Researcher: The target is a response regulatory domain-containing protein from Pseudomonadota, possibly a single domain of it: MRILLVDDDPFMLSMLADMLEDLGQLNVRSESDARQALLVLPQYRPDLLVCDLSMPEMDGIEFLRKAADSHFGGTVALLSGMDAGIRQAAETLARAHGLTLLGTIAKPATPAALAELLTQAAARRAG

The starting binder is a nanobody: DVQLVESGGGLVQPGGSLRLSCAASESISSLVLVAWYRQGPGEQRELVAVIWRSGITYYADSVKGRFTISRDNAKNMVYLLMSNLRPEDTAVYYCNRDYNSPWGQGTQVTVSS

Folding the sequences together gives this model.
């Protein structure tokens, strides 16, 4: 399973990558710039995209819309410290663009939440 | 730190229109989003509409087609234009940037014949 992490906070990226490695994930790539992440998508072809909603130059909703326009075929999860209503609004918008959204993980992410996400991602790939 | 203040509420008849204003203390162009919420009598606060910095908007199903959120970066204002108002739209309306920011006092909208 190839995983792409997109978040402007390098500490968050490092922490998430470490948690995923501890959960046995060996193919994890991090991008701190949403525009660079868009260039990476067709080359890396991640099975799971974990994207922050709050990024300074391109918010996560705009990023996901552009990923959908590029025909991203993997699954998506949102990572956010925003309230539940905003997270649900973002999920609705992502699904409206045809993305396969697994859900939203509240910051701070926990190993248990990531493990559940990985289980869902694996099940969706098998199905 | 950007502070947001609501205004423009009032008493209106069913079918009427009202424009709420959300005034920012500093530039709104630095905010990822601004959202309107409402809390009716005895209810929990619920999301009504969102405008992201990119201009993308979201509306709750109960208001879609009747409410319009917009922003004016030059005036540091976000607006909620409410049309075809119904009694169930009666609530205190709040604007906020995200869940971590303090809530303002809100502005009361009452729809009654």
């Amino acid at each position: 399973m190839r995983i792409l992490l997109v978040d402007d906070d390098p500490f968050m990226l490092s922490m998430l990558a470490d948690m995923l490695e501890d959960l046995g994930q060996l193919n994890v790539r991090s991008e701190s710039d949403a525009r660079q992440a868009l260039l990476v998508l067709p080359q890396y072809r991640p099975d799971l995209l974990v994207c922050d909603l709050s990024m300074p130059e391109m918010d996560g909703i705009e990023f996901l819309r552009k990923a959908a326009d590029s025909h991203f075929g993997g699954t998506v999860a949102l990572l956010s410290g925003m309230d539940a209503g905003i997270r649900q609004a973002a999920e609705t918008l992502a699904r409206a663009h045809g993305l396969t959204l697994l859900g939203t993980i509240a910051k701070p992410a926990t190993p248990a939440a990531l493990a559940e996400l990985l289980t869902q991602a694996a099940a969706r790939r098998a199905g | 730190d950007v502070q947001l203040v609501e205004s423009g509420g009032g008493l209106v008849q069913p079918g009427g229109s009202l424009r709420l204003s959300c005034a920012a203390s500093e530039s709104i162009s630095s905010l990822v989003l601004v959202a309107w919420y409402r809390q009716g009598p005895g209810e929990q606060r619920e999301l009504v509409a969102v405008i992201w910095r990119s201009g993308i908007t979201y509306y709750a199903d109960s208001v879609k087609g009747r409410f319009t959120i917009s922003r004016d970066n030059a005036k540091n204002m976000v607006y909620l234009l409410m049309s075809n108002l119904r009694p169930e739209d009666t609530a205190v309306y709040y604007c906020n940037r995200d869940y971590n920011s303090p809530w303002g006092q809100g502005t009361q909208v009452t729809v009654s014949s």

How does it sit?

Modeller: Every structure and outcome here is computed, with no experiment behind it. Numbering runs sequentially along each chain, not by an antibody scheme. Edited residues are always the binder's, and the partners they touch are the target's.

The binder's CDR2 lies against the target's helical residues Ile61, Glu62, Ala89, Thr92 and Leu93 and the loop from Met55 to Asp59. CDR1 rests on target Ser54, Met82 and Ile86, and CDR3 meets Asp83. From the framework, Tyr37 hydrogen-bonds to target Asp83, while Leu47 leans on Gly85 and Ile86. This is our first baseline, meaning the best design so far.

Researcher: Trp52 lies against Asp59, Ile61 and Leu93. Does Trp52Phe give the target a stronger partner?

Modeller: No, an equivalent one is predicted, so the baseline stays. Phenylalanine reaches the same residues, suggesting that this largely hydrophobic patch doesn't require tryptophan's larger ring system.

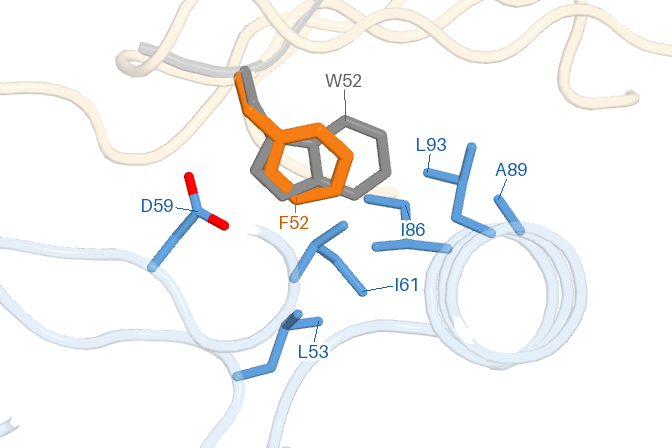
Trp52Phe near target Asp59, Ile61 and Leu93, with the old side chain gray, the new one orange and target residues blue. Dashes in these pictures mark polar contacts in a single prediction; the discussion ignores those that don't recur across predictions.

Researcher: Val32 touches Ser54 and Met82, and Tyr58 covers Ala89, Thr92 and Leu93. Is Val32Met + Tyr58Met a gain or a loss?

Modeller: Seemingly a large loss in predicted binding. The binder has no reliable placement, so there are no new contacts to read, and this pair can't separate the edits.

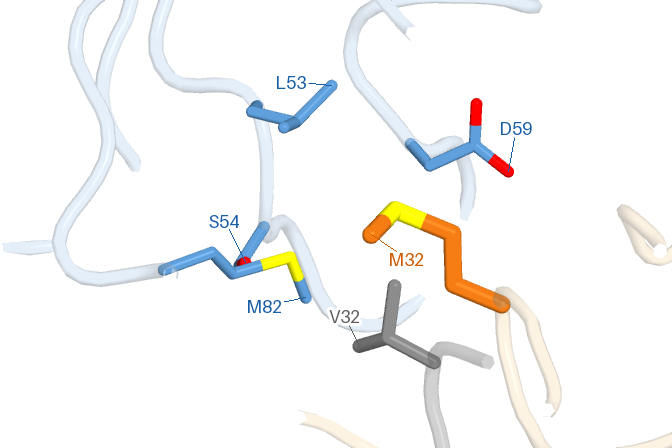
Val32Met near target Ser54 and Met82.

Researcher: Thr57 only grazes Leu93, beside Trp52's patch. Would the binder bind better or worse after Trp52Lys + Thr57Met?

Modeller: Far worse, by prediction, and its position becomes uncertain. Placing lysine's charge against Ile61 and Leu93 could be costly, though Met57 may contribute.

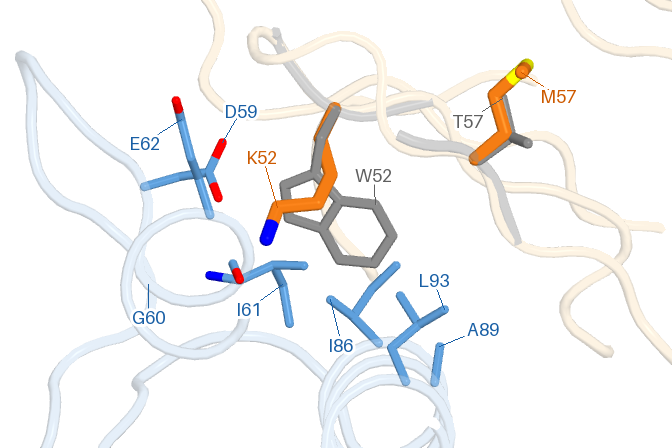
Trp52Lys + Thr57Met laid onto the earlier design's pose, near target Asp59, Ile61 and Leu93.

Researcher: Is Tyr58Met alone, replacing the ring over Ala89, Thr92 and Leu93, favourable?

Modeller: No, it is predicted to be highly unfavourable, with no dependable pose. This edit could account for the earlier loss alongside Val32Met. Methionine is hydrophobic too, so the helix probably wants a broad, rigid face.

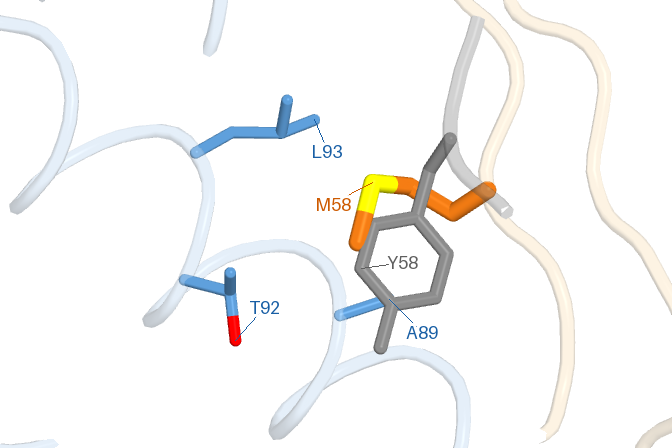
Tyr58Met near target Ala89, Thr92 and Leu93.

Researcher: Binder Ser54 touches Glu62. If we make Ser54Asp + Tyr58Arg, also changing the ring on that helix, do we lose affinity?

Modeller: Yes, predicted affinity falls sharply, and no clear pose emerges. Aspartate might repel Glu62, while arginine would put a flexible, charged chain on a mostly nonpolar surface. Either could be responsible.

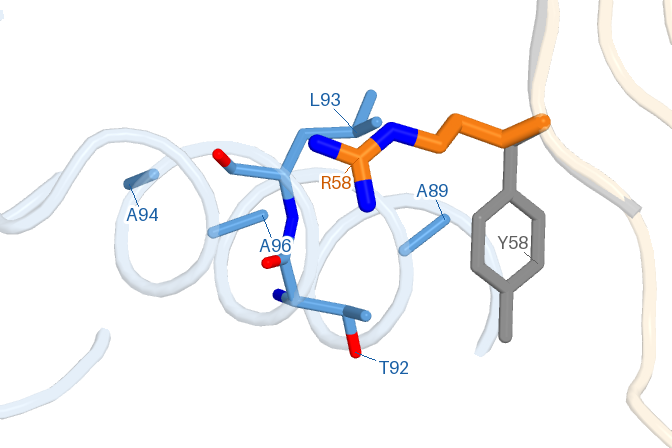
Tyr58Arg laid onto the earlier design's pose, near target Ala89, Thr92 and Leu93.

Researcher: In CDR3, Asp98 brushes Asp83 and Tyr99 rests on it. Claim: Asp98Gln + Tyr99Phe is a better binder than the baseline. Agree or disagree?

Modeller: Disagree; it is predicted to bind worse. Both new residues touch Met82, Phe99 also meets Gly81, and binder Val32 loses Met82. The shift away from Asp83 may be the cost.

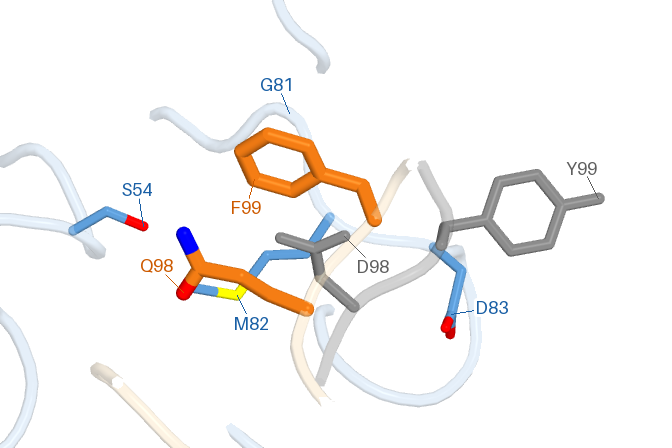
Asp98Gln + Tyr99Phe near target Gly81, Met82 and Asp83.

Researcher: Val32 sits on Ser54 and Met82, with Asp98 just reaching Asp83. Does Val32Gln + Asp98Lys make a stronger partner?

Modeller: No, a weaker one in the model. Gln32 touches target Ser54 and Met55, hydrogen-bonding to the latter's backbone, while Lys98 bonds to target Ser54 and touches Met82. Those bonds may not repay the loss of water around the polar groups, or of valine's contact with Met82.

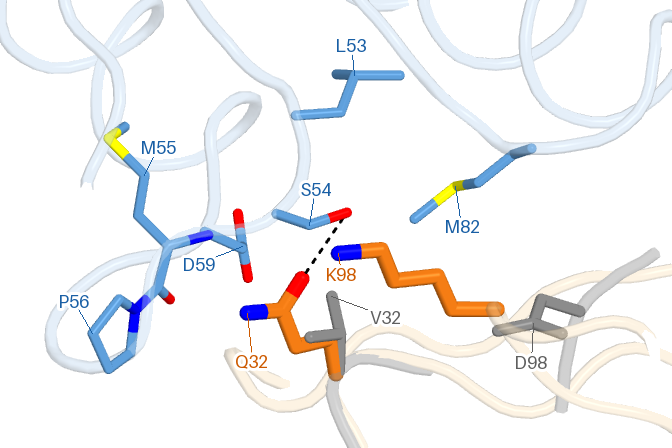
Val32Gln + Asp98Lys near target Ser54, Met55 and Met82.

Researcher: Leu33 contacts Met82 and Ile86, and Ile56 contacts Ile61. Is Leu33Ile + Ile56Ala a gain or a loss?

Modeller: A predicted wash. Ile33 keeps leucine's partners, whereas Ala56 only skims Ile61 and Leu93. Binder Trp52 picks up Ala89 and Ala90, and binder Ser54's backbone bonds to Asp59, though Leu47 loses Ile86. These changes may offset each other.

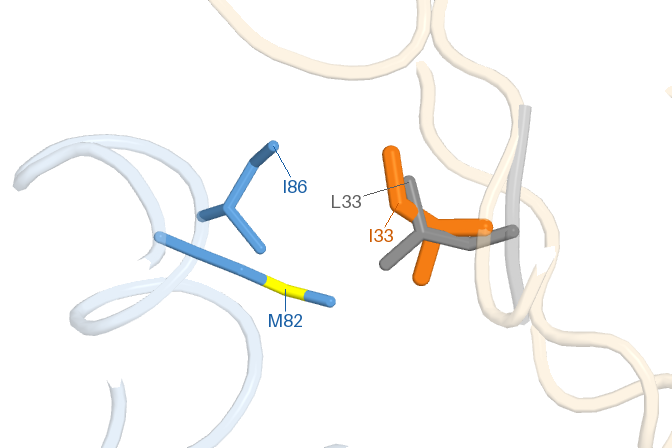
Leu33Ile near target Met82 and Ile86.

Researcher: With Leu33 on Met82 and Ile86, and binder Ser54 against Glu62, would Leu33Phe + Ser54Leu bind better or worse?

Modeller: Much worse, apparently, with no settled pose predicted. Both edits add bulk, and leucine brings a greasy group to an acidic spot. Crowding is plausible, but I can't assign it to either position.

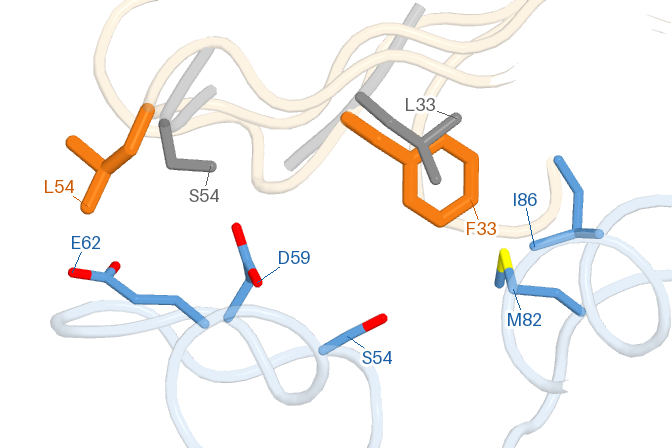
Leu33Phe + Ser54Leu near target Glu62, Met82 and Ile86.

Researcher: Ile56 touches Ile61, and Tyr58 spans Ala89, Thr92 and Leu93. Is Ile56Tyr + Tyr58Ile a favourable change?

Modeller: No, the prediction is unfavourable. Tyr56 reaches Ile61, Glu62, Arg65, Leu93 and His97, with a hydrogen bond to Arg65, and binder Trp52 gains Ala90. Ile58 keeps Ala89 and Thr92 but misses Leu93. Losing the ring at 58 may outweigh the added contacts.

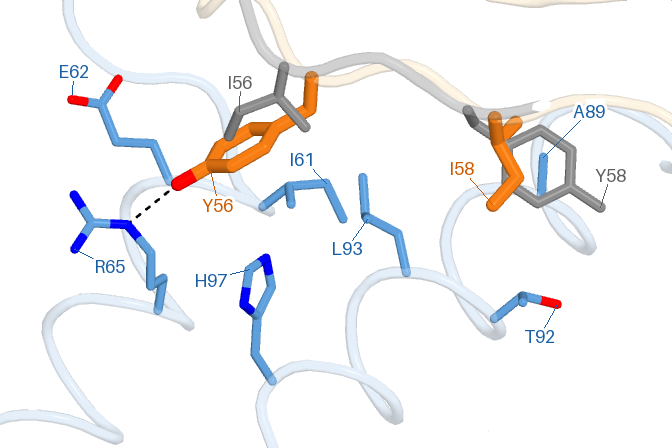
Ile56Tyr + Tyr58Ile near target Ile61, Arg65, Ala89, Thr92 and Leu93.

Researcher: Ile56 leans on Ile61, and Tyr99 on Asp83. If we make Ile56Glu + Tyr99Thr, do we lose affinity?

Modeller: No, we are predicted to gain it, and this becomes the baseline. Glu56 keeps Ile61, forms a salt bridge with Arg65 and hydrogen-bonds to His97. Thr99 stays against Asp83 and bonds to it through its backbone. Binder Trp52 trades Asp59 for Ala90. Better polar pairing probably helps, though neither edit can take sole credit.

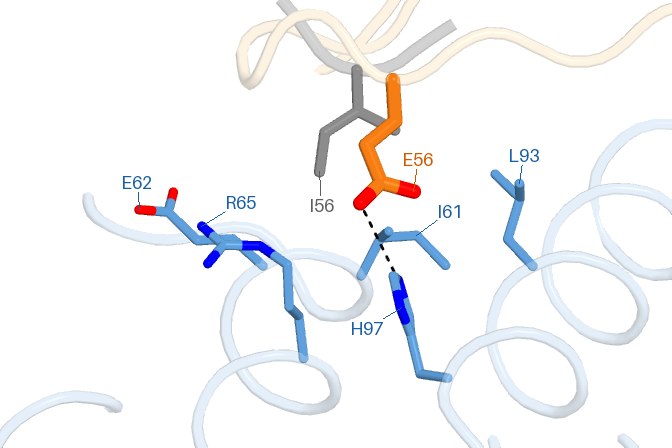
Ile56Glu near target Ile61, Arg65 and His97.

Researcher: Arg53 hydrogen-bonds to Met55's backbone, and Asp98 now touches Met82. Claim: Arg53Tyr + Asp98Glu binds better than the baseline. Agree or disagree?

Modeller: Disagree; the model has it binding worse. Tyr53 only brushes Asp59, and Glu98 still meets Met82. Binder Trp52 regains Asp59, but Thr99 loses its packing and backbone bond to Asp83. The longer acid may be unsettling its CDR3 neighbour.

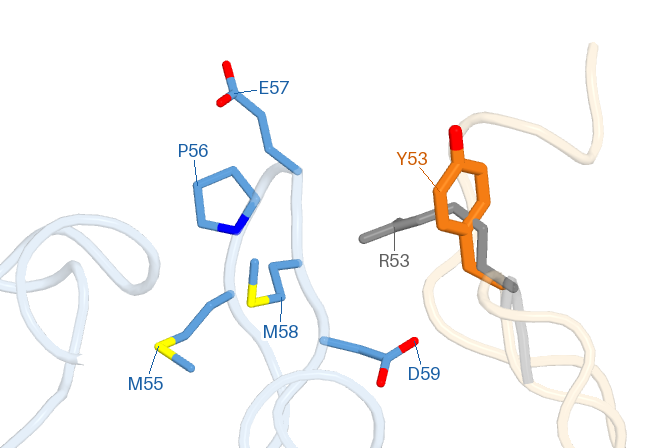
Arg53Tyr near target Met55, Pro56 and Asp59.

Researcher: Leu33 covers Met82 and Ile86, and Asn100 bonds to Gly81's backbone. Does Leu33Gln + Asn100Arg give a stronger partner?

Modeller: No, a weaker one is expected. Arg100 preserves the bond, but Gln33 loses Ile86. Elsewhere in the binder, Arg53 touches Pro56, Thr99 adds a hydrogen bond to Asp83, and Asp98 sits near that same negative charge. A polar amide probably suits the hydrophobic Met82 and Ile86 poorly.

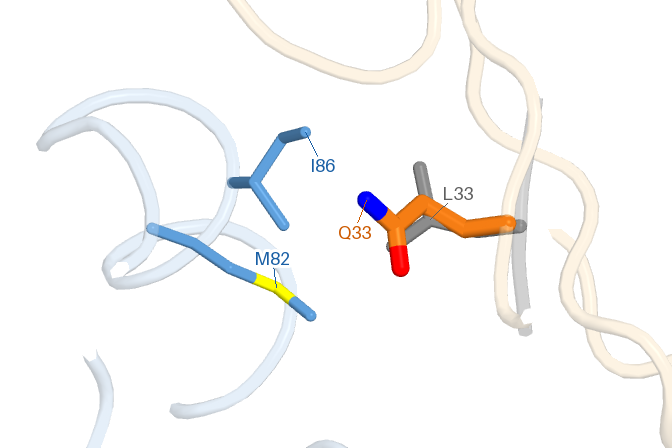
Leu33Gln near target Met82 and Ile86.

Researcher: Arg53 holds Met55's backbone, and Tyr58 currently rests on Ala89 and Thr92. Is Arg53Gln + Tyr58Trp a gain or a loss?

Modeller: Seemingly a gain in predicted binding, so both edits enter the baseline. Gln53 gives up the hydrogen bond and just skims Met55 and Asp59, while Trp58 keeps tyrosine's partners. A broader ring may cover the helix better, but the contacts don't establish which edit helps.

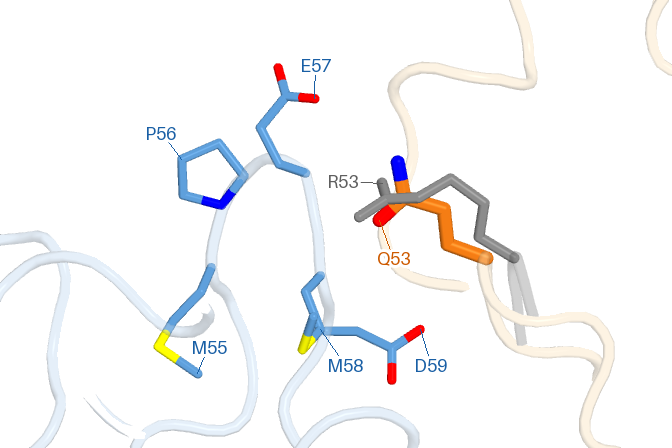
Arg53Gln near target Met55 and Asp59.

Researcher: Leu33 still meets Met82 and Ile86, while Glu56 engages Ile61, Arg65 and His97. Better or worse after Leu33Phe + Glu56Gln?

Modeller: Worse, the prediction says. Phe33 keeps leucine's partners, and binder Val50 gains Ile86. Gln56 retains the His97 bond but loses Ile61 and the salt bridge. Removing the charge is a plausible cause, although phenylalanine's bulk may also matter.

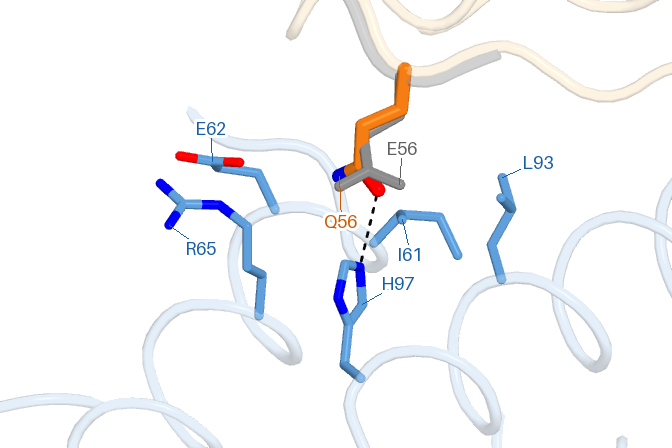
Glu56Gln near target Ile61, Arg65 and His97.

Researcher: Glu56 has those same partners, and Trp58 lies on Ala89 and Thr92. Is Glu56Thr + Trp58Tyr favourable?

Modeller: No, it is modelled as unfavourable. Thr56 touches Ile61 and Leu93 but has no link to Arg65 or His97. Tyr58 keeps tryptophan's partners. The missing polar links, the smaller ring, or both could explain it.

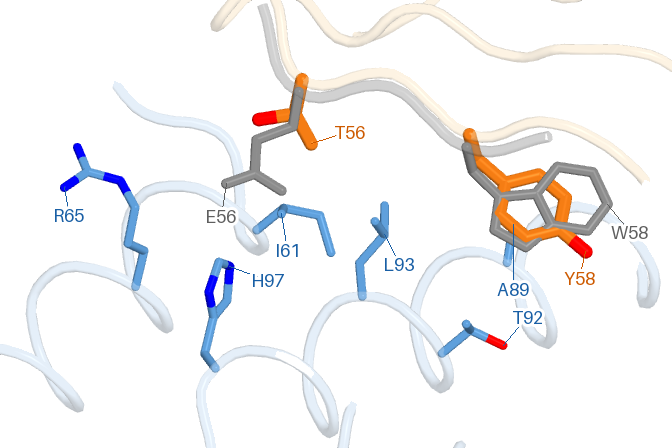
Glu56Thr + Trp58Tyr near target Arg65, Ala89, Thr92 and His97.

Researcher: Asp98 sits close to the like charge of Asp83. If we make Asp98Tyr, do we lose affinity?

Modeller: Yes, computed affinity falls steeply, despite removing that charge. Tyr98 lies on Met82 and binder Val50 gains Ile86, but Thr99 no longer packs against Asp83. Every variant with a larger residue at 98 has fared worse, so the short aspartate may help CDR3 keep its shape.

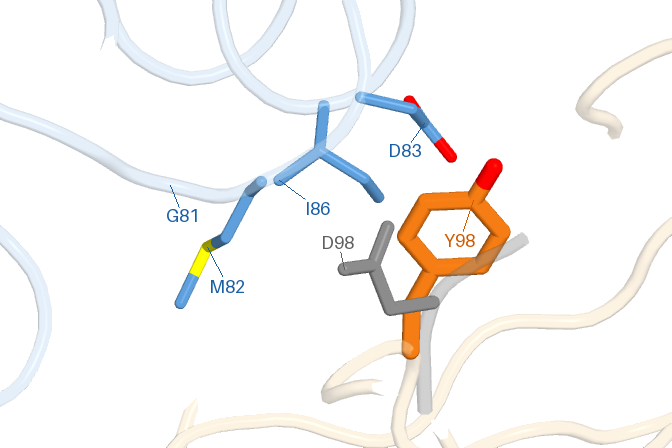
Asp98Tyr near target Met82 and Asp83.

Researcher: Trp52 now touches Asp59, Ile61, Ala90 and Leu93. Claim: Trp52Met is a better binder than the baseline. Agree or disagree?

Modeller: Agree, it is predicted to bind better and becomes the baseline. Met52 keeps Asp59, Ile61 and Leu93 but drops Ala90, and binder Glu56 loses Ile61. Contacts alone don't explain the gain; perhaps a flexible hydrophobic chain fits this patch more comfortably than a ring.

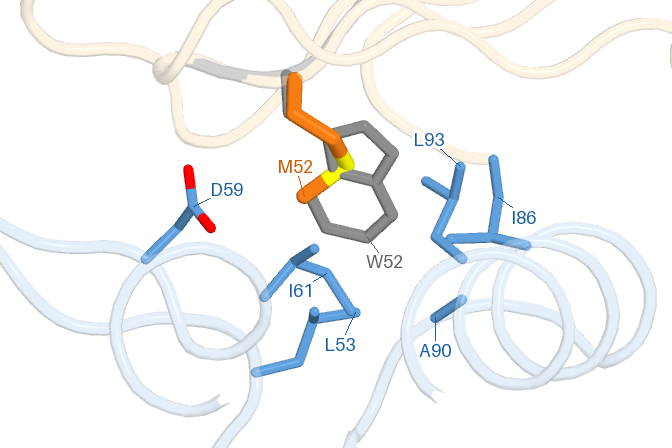
Trp52Met near target Asp59, Ile61, Ala90 and Leu93.

Researcher: Thr99 rests on Asp83, hydrogen-bonding through both backbone and side chain. Does Thr99Asn give a stronger partner?

Modeller: No, an equivalent one by prediction, and the baseline stays. Asn99 loses those interactions and only grazes Met82. The contacts don't account for the tie, which cautions against calling threonine's bonds essential.

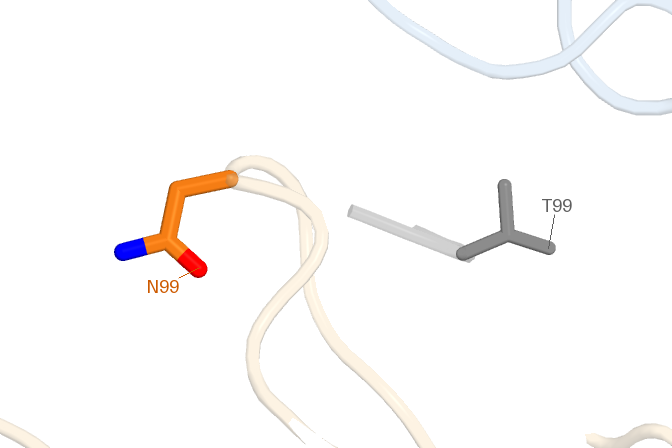
Thr99Asn, with the old binder laid onto the new pose and no target residue close enough to draw.

Researcher: Which design is best overall?

Modeller: The one carrying Trp52Met + Arg53Gln + Ile56Glu + Tyr58Trp + Tyr99Thr. It is predicted to bind far better than the start, with a confidently modelled interface. Its sequence is: DVQLVESGGGLVQPGGSLRLSCAASESISSLVLVAWYRQGPGEQRELVAVIMQSGETWYADSVKGRFTISRDNAKNMVYLLMSNLRPEDTAVYYCNRDTNSPWGQGTQVTVSS

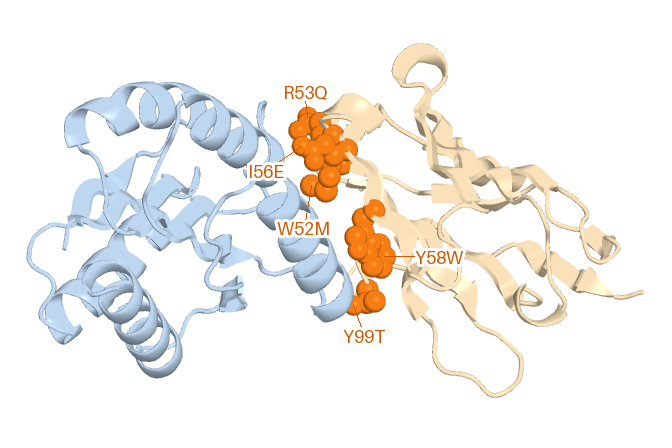
The whole final complex, with the target pale blue, the binder pale orange and side chains that differ from the start as orange spheres.

Researcher: What does this target want from a binder?

Modeller: The predictions favour hydrophobic cover with well-placed polar groups around it. Binder position 58 wants a broad aromatic ring over target Ala89, Thr92 and Leu93. Position 52 wants a hydrophobic chain against Ile61 and Leu93, with methionine preferred. At 56, glutamate is favoured near target Arg65 and His97, although only the His97 bond appears in the final model, and the evidence comes from paired edits.

Around target Met82 and Ile86, the predictions favour modest aliphatic residues: valine at 32, and leucine or isoleucine at 33. Binder Ser54 stays small beside Asp59 and Glu62, and Asp98 stays short. Threonine and asparagine both serve at 99. Binder Tyr37, Leu47 and Asn100 complete the interface along the target stretch from Gly81 to Ile86.

The predictions argue against losing the ring at 58, enlarging 98, or putting charged or polar side chains on the hydrophobic patches. Extra contacts alone are no assurance of better predicted binding.